# Nanobody design against a Cryobacterium Hpt domain-containing protein

Target, the Hpt domain-containing protein from Cryobacterium: MSSLVDPATLQRLRRDLGGDVAIQNRFVNDFLDLWHNRELRLCRALATADLEDADIVLLSIRSSSQMLGAVRLENTAGLLHRTLKDQDLPGCRQQLPRLAAVATDTCLALSRYIAR

Starting nanobody (the binder), numbered sequentially along the chain: EVQLLESGGGLVQPGGSLRLSCAASGRGGFLFWMGWFRQAPGKGREFVATIIVDEGATYYGDSVKGRFTISRDNSKNTAYLQMNSLRAEDTAVYYCAAQYASDDSSGNLVTTDYWGQGTQVTVSS

All structures here are predicted, and effects on binding are judged from those models rather than measured.

## CDR3 and the target's R62 and Q66

The first mutant is G107R+N108S+L109Y, in the binder's CDR3. The G107 backbone hydrogen-bonds to the target's R62, N108 only grazes that arginine, and L109 packs against R62 and Q66. The combination seems to diminish predicted affinity sharply. No reliable model of the complex emerges, so there are no new contacts to inspect. An added arginine near R62 or a bulky ring at 109 could be responsible, but this mutant cannot separate them.

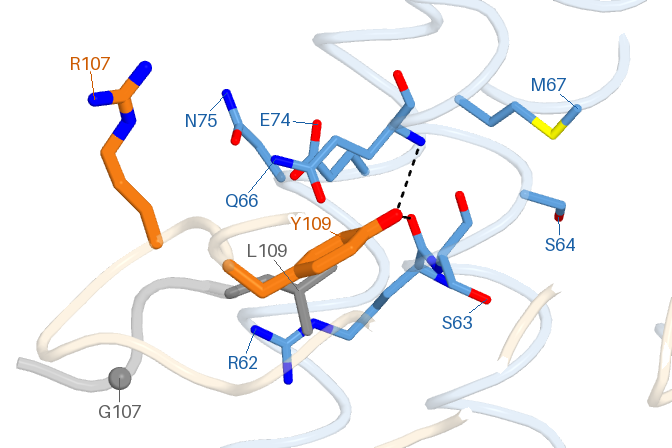
Binder substitutions L109Y and G107R near target R62, Q66 and E74, with old side chains in gray, new ones in orange and target residues in blue. Dashes in these pictures mark polar contacts in a single prediction; only those that persist from model to model count as bonds in the text.

D103E lengthens a CDR3 aspartate that forms salt bridges with the target's R62 and K85. When it is modeled, the complex is destabilized. Glutamate keeps both salt bridges, so the contacts do not explain the loss.

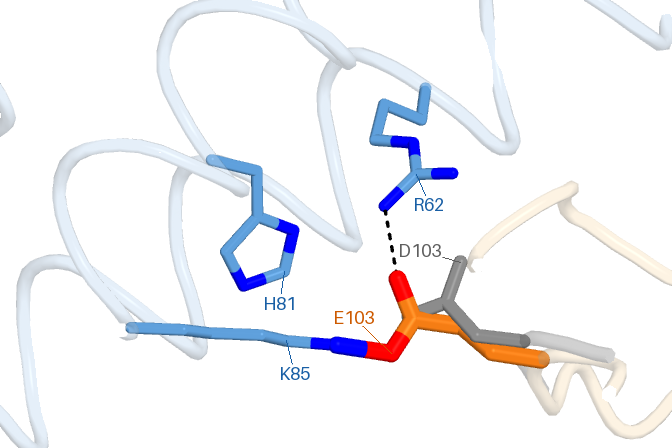
Binder substitution D103E with target R62, H81 and K85.

I52M+L109I+T111L alters three binder contacts: I52 in CDR2 rests on the target's F27, L109 lies against R62 and Q66, and T111 hydrogen-bonds to Q66. When these substitutions are applied, the predicted interaction weakens greatly. The binder can no longer be placed with confidence. Leucine cannot make the threonine's side-chain hydrogen bond, and isoleucine branches closer to the backbone than leucine, though neither effect is isolated here.

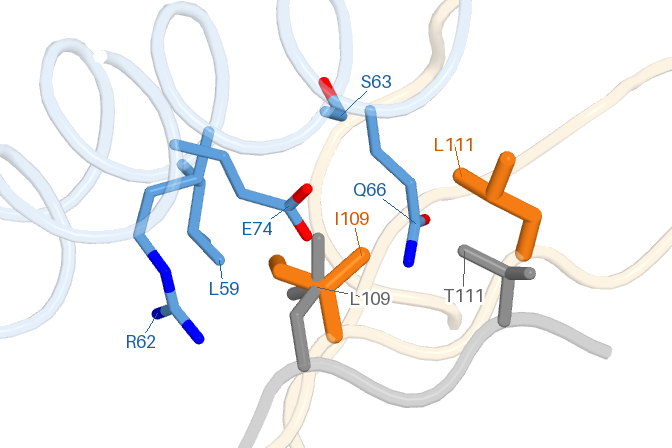
Binder substitutions L109I and T111L near target R62, S63 and Q66.

L109E, on its own, puts an acid in place of the leucine lying against the target's R62 and Q66. In silico, it should lower affinity substantially. The bound position becomes uncertain. Although a nearby arginine might seem to invite a negative charge, leucine probably covers the nonpolar stems of R62 and Q66, a role that suits a carboxylate poorly.

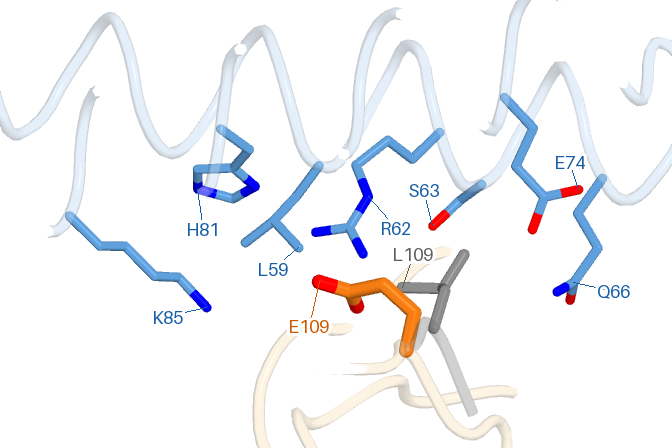
Binder substitution L109E, overlaid on the earlier design's pose, near target R62, Q66 and E74.

## CDR1 and the target's L59 and S60

F30W enlarges a CDR1 ring that packs against the target's L59 and S60. Placed in the parent sequence, meaning the best design so far and here still the starting one, it shifts predicted binding very unfavorably. Tryptophan touches the same two residues, while the binder's K65 comes close to the like-charged target R26. The larger ring may fit the helix surface poorly, but the contacts do little to account for so large a drop.

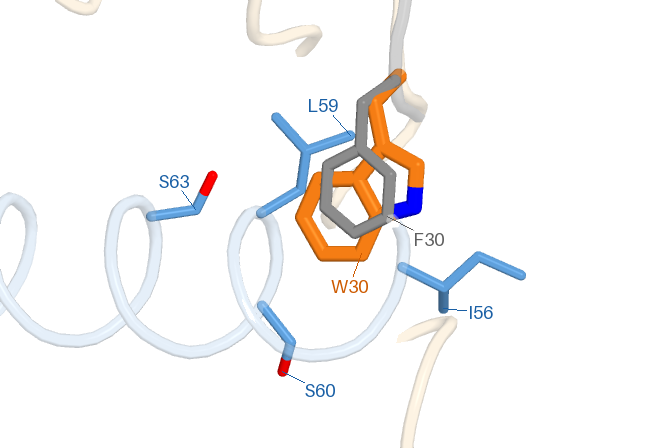
Binder substitution F30W with target I56, L59, S60 and S63.

F30L puts a smaller, aliphatic side chain at the same spot on the target's L59 and S60. This mutant looks like a far worse binder than the parent sequence in the prediction. Leucine keeps L59 but loses S60. Elsewhere, the binder's D54 gains a salt bridge to target R38, and its K65 again approaches R26. With larger and smaller residues both faring badly, the site appears to favor the size and shape of phenylalanine.

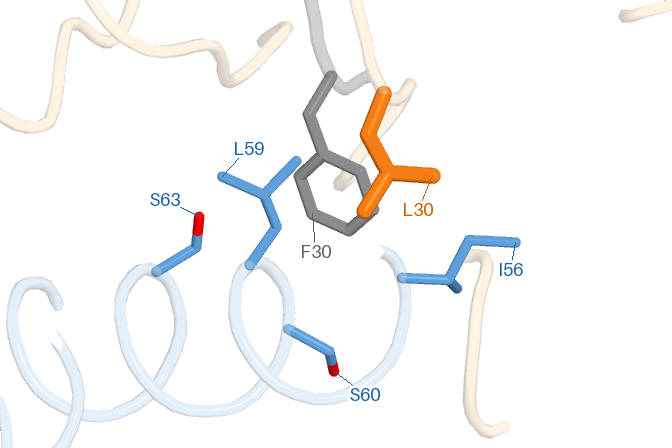
Binder substitution F30L with target I56, L59, S60 and S63.

## CDR2 and the target's I23 to D30

Y59H changes a CDR2 tyrosine that packs against the target's I23, R26, F27 and D30 and hydrogen-bonds to D30. The substitution seems to enhance predicted affinity, and it joins the parent sequence. Histidine gives up I23 but keeps the other contacts, including the hydrogen bond. The binder's framework residue D62 also gains a salt bridge with target R26, which may be helped by the smaller ring. The binder's K65 sits near R26 here too, so that repulsion alone is unlikely to explain the F30 results.

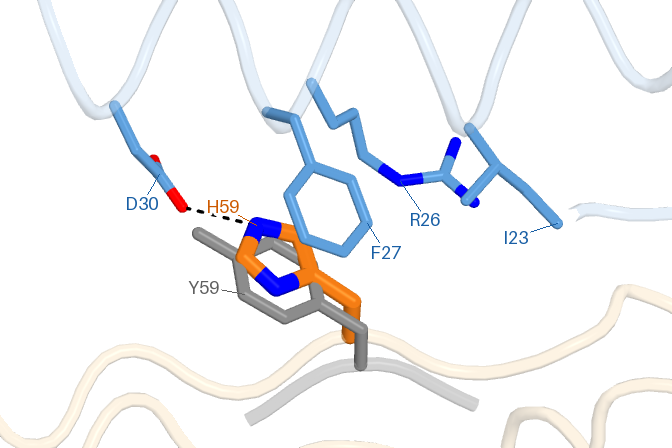
Binder substitution Y59H with target I23, R26, F27 and D30.

## CDR3 and CDR1 along the target's R62 to M67

L109Y, now alone and on the Y59H parent, replaces the binder leucine that rests on the target's R62 and Q66. When it is modeled, the complex is severely destabilized. No dependable binding position is found. Tyrosine is probably too bulky or rigid for this spot, and it could by itself account for the result of the first mutant.

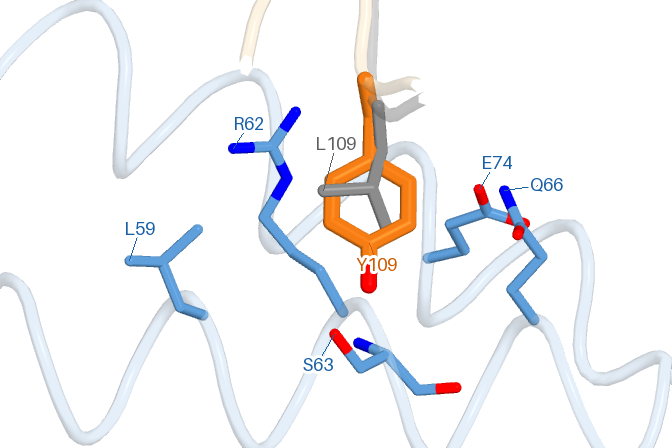
Binder substitution L109Y, overlaid on the earlier design's pose, near target R62, S63 and Q66.

D103E returns on the new parent, where the binder's aspartate still pairs with target R62 and K85. When it is applied, the predicted interaction weakens. Both salt bridges again survive. The extra methylene may add strain or flexibility without supplying a new contact.

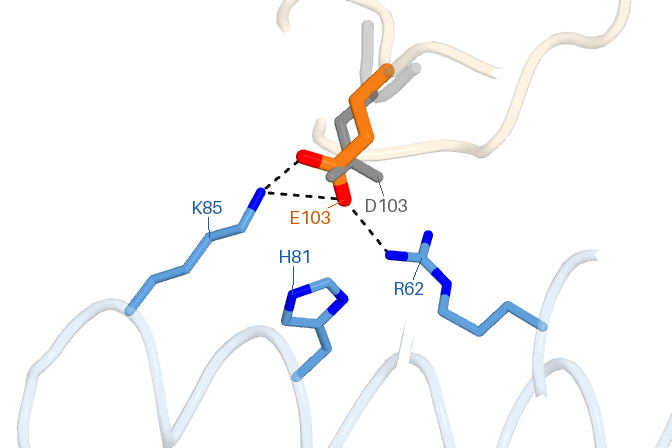
Binder substitution D103E beside target R62, H81 and K85.

F32W enlarges the CDR1 phenylalanine lying on the target's S63, S64 and M67. In silico, it should lower affinity markedly. Tryptophan touches the same three residues, leaving no obvious cause. Small serines let a ring lie close to a helix, and the wider indole may not settle there as neatly.

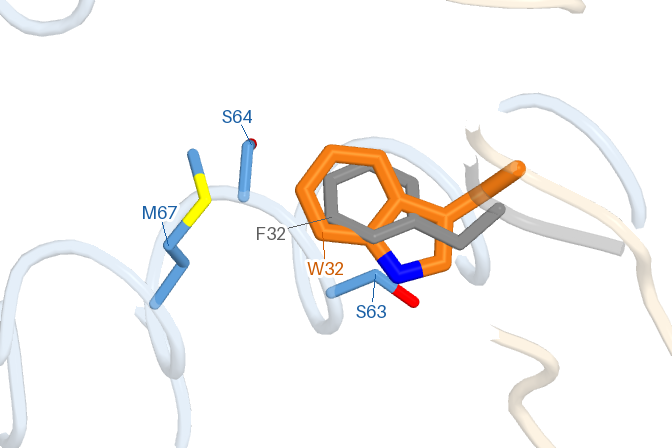
Binder substitution F32W with target S63, S64 and M67.

## CDR2 and the target's R41

D54E extends a CDR2 aspartate that forms a salt bridge with the target's R41. Placed in the parent sequence, it shifts predicted binding favorably and is kept alongside Y59H. Glutamate preserves the salt bridge and adds packing against target I56. The extra length probably pays off because it reaches a nonpolar neighbor, whereas the same exchange at binder position 103 gains no new partner.

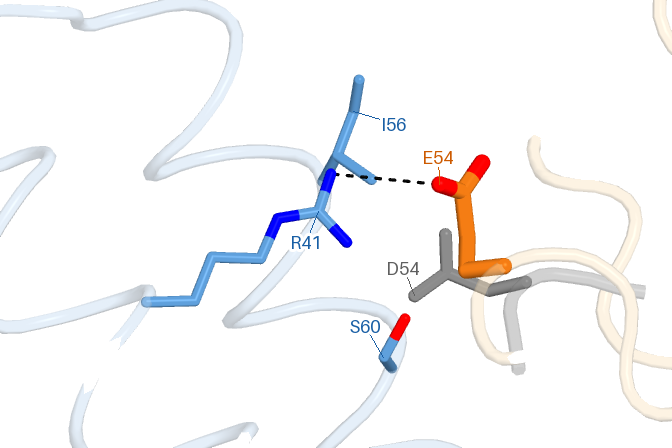
Binder substitution D54E with target R41, I56 and S60.

## The loops around the target's Q66

L109E is tried on the Y59H+D54E parent, in which the binder's L109 packs against target R62 and Q66 and also makes a backbone hydrogen bond to Q66. The mutant looks like a much worse binder than the parent sequence in the prediction. Once more, the complex cannot be modeled with confidence. The CDR2 gains evidently do not make up for exchanging this nonpolar side chain for a charged one.

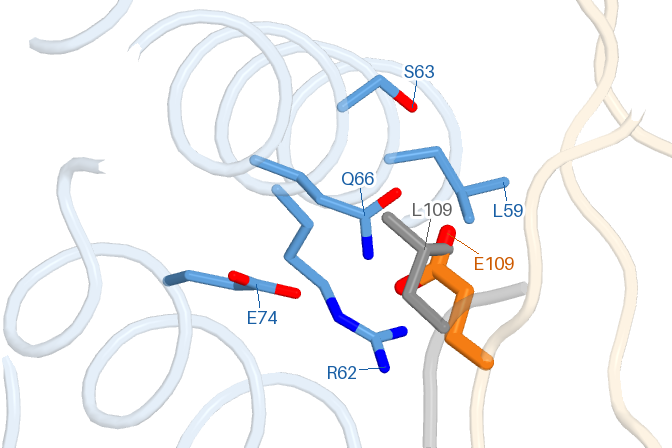
Binder substitution L109E, overlaid on the earlier design's pose, beside target L59, R62 and Q66.

F30M+D103E+L109W changes the binder's ring on target L59 and S60, its acid between R62 and K85, and its leucine on R62 and Q66. The set seems to diminish predicted affinity drastically. It yields no trustworthy pose. D103E is already unfavorable alone, and the other two positions have tolerated no replacement so far, so all three may contribute.

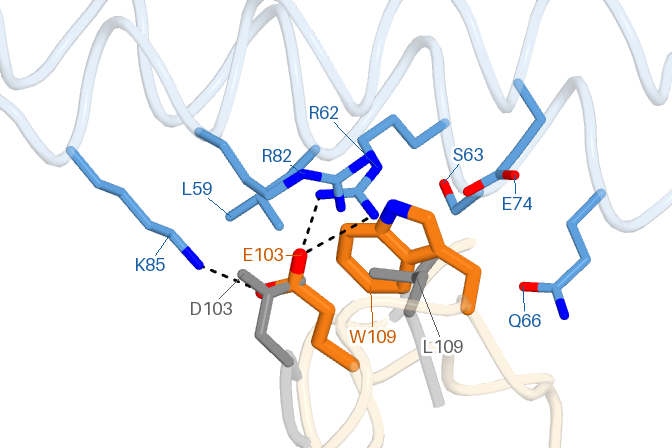
Binder substitutions L109W and D103E near target R62, Q66, R82 and K85.

F32W+L109Y+T111R replaces the binder's ring on target S63, S64 and M67, its leucine on R62 and Q66, and the threonine that hydrogen-bonds to Q66. When this mutant is modeled, the complex is heavily destabilized. Where the binder sits is left unresolved. F32W and L109Y each cause a large loss alone, so the result says little about arginine at 111.

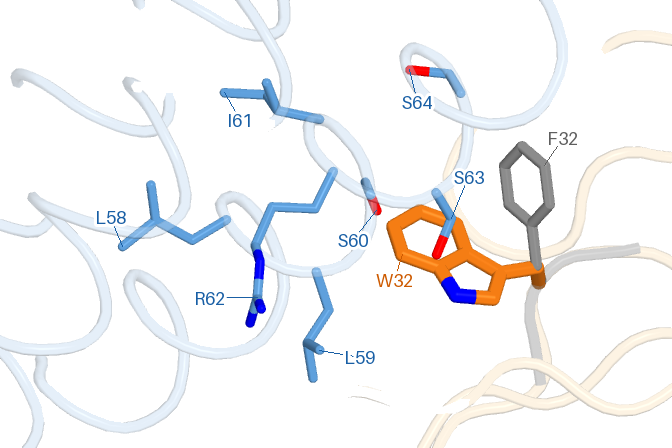
Binder substitution F32W, overlaid on the earlier design's pose, near target L59, S60, S63 and S64.

## CDR2 and the target's R38

E55R reverses the charge of a CDR2 glutamate that packs against the target's L34 and R38 and forms a salt bridge with R38. When it is applied, the predicted interaction weakens considerably. Arginine retains only L34. The binder's E54 picks up a salt bridge to R38 and a hydrogen bond to target S60, but leaves I56. Farther away, target R26 loses both its backbone hydrogen bond with binder Y60 and its salt bridge with binder D62. A positive charge facing R38 likely displaces the loop and disturbs the neighboring contacts.

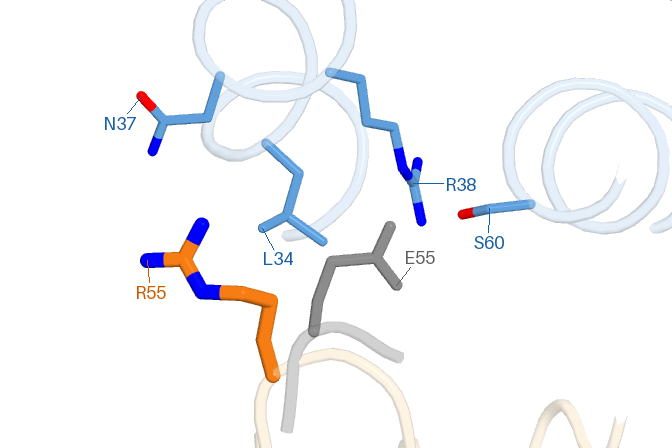
Binder substitution E55R with target L34, N37, R38 and S60.

## Around the target's F27, L59 and R82

T50N+D103L+N108D combines one CDR2 substitution with two in CDR3. The binder's T50 makes only marginal contact with target F27, D103 forms salt bridges with R62 and K85, and N108 just brushes R62. In silico, the combination should raise affinity, and all three substitutions enter the parent sequence. N50 now packs against F27, L103 trades its salt bridges for packing on target L59, and D108 forms a salt bridge with target R82. The backbone hydrogen bond from binder L109 to Q66 is lost. New packing and a relocated charge pair plausibly outweigh the losses, though no single substitution can be credited.

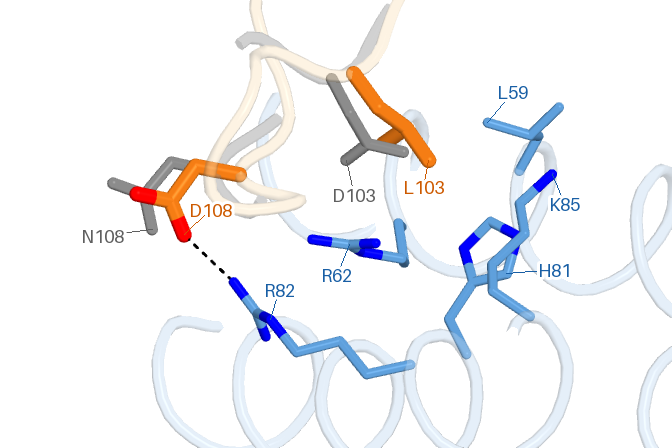
Binder substitutions D103L and N108D with target L59, R62, R82 and K85.

## The resulting complex

The best design overall carries T50N+D54E+Y59H+D103L+N108D. It is predicted to bind far better than the starting nanobody, and its interface is modeled with confidence.

Final sequence: EVQLLESGGGLVQPGGSLRLSCAASGRGGFLFWMGWFRQAPGKGREFVANIIVEEGATHYGDSVKGRFTISRDNSKNTAYLQMNSLRAEDTAVYYCAAQYASLDSSGDLVTTDYWGQGTQVTVSS

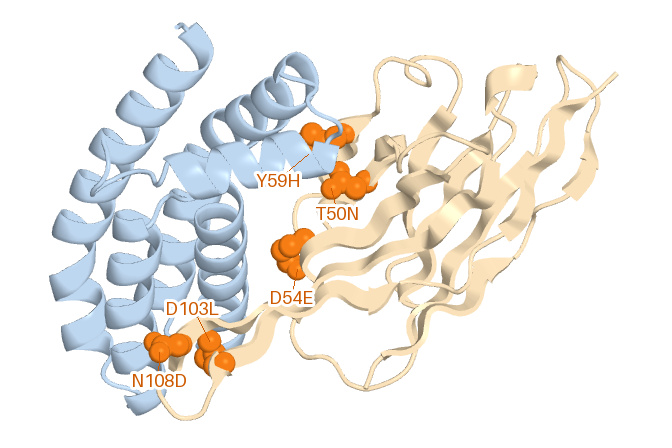
The whole final complex, with the target in pale blue, the binder in pale orange and side chains that differ from the start as orange spheres.

## What the target wants from a binder

The predictions favor closely fitted nonpolar side chains along the target helix running from L59 to M67: binder F30 on L59 and S60, F32 on S63, S64 and M67, and L109 on R62 and Q66. Binder T111 hydrogen-bonds to Q66, and the G107 backbone to R62 and R82, although these two positions are changed only in combinations.

The models also favor acids facing the target's arginines, with binder E54 at R41, E55 at R38, D62 at R26 and D108 at R82. At binder position 54, glutamate has the length to reach target I56 as well. Histidine is preferred over tyrosine at binder position 59, where it packs on target F27 and hydrogen-bonds to D30. The unchanged framework F47 covers target L17, I23 and F27. Binder N50 on F27, L103 on L59 and D108 are supported only as a set.

The predictions argue against tryptophan at binder position 30 or 32, leucine at 30, tyrosine or glutamate at 109, glutamate at 103 and a positive charge at 55. Keeping the same contact partners is not enough, as F30W, F32W and D103E all do so and still lose predicted affinity.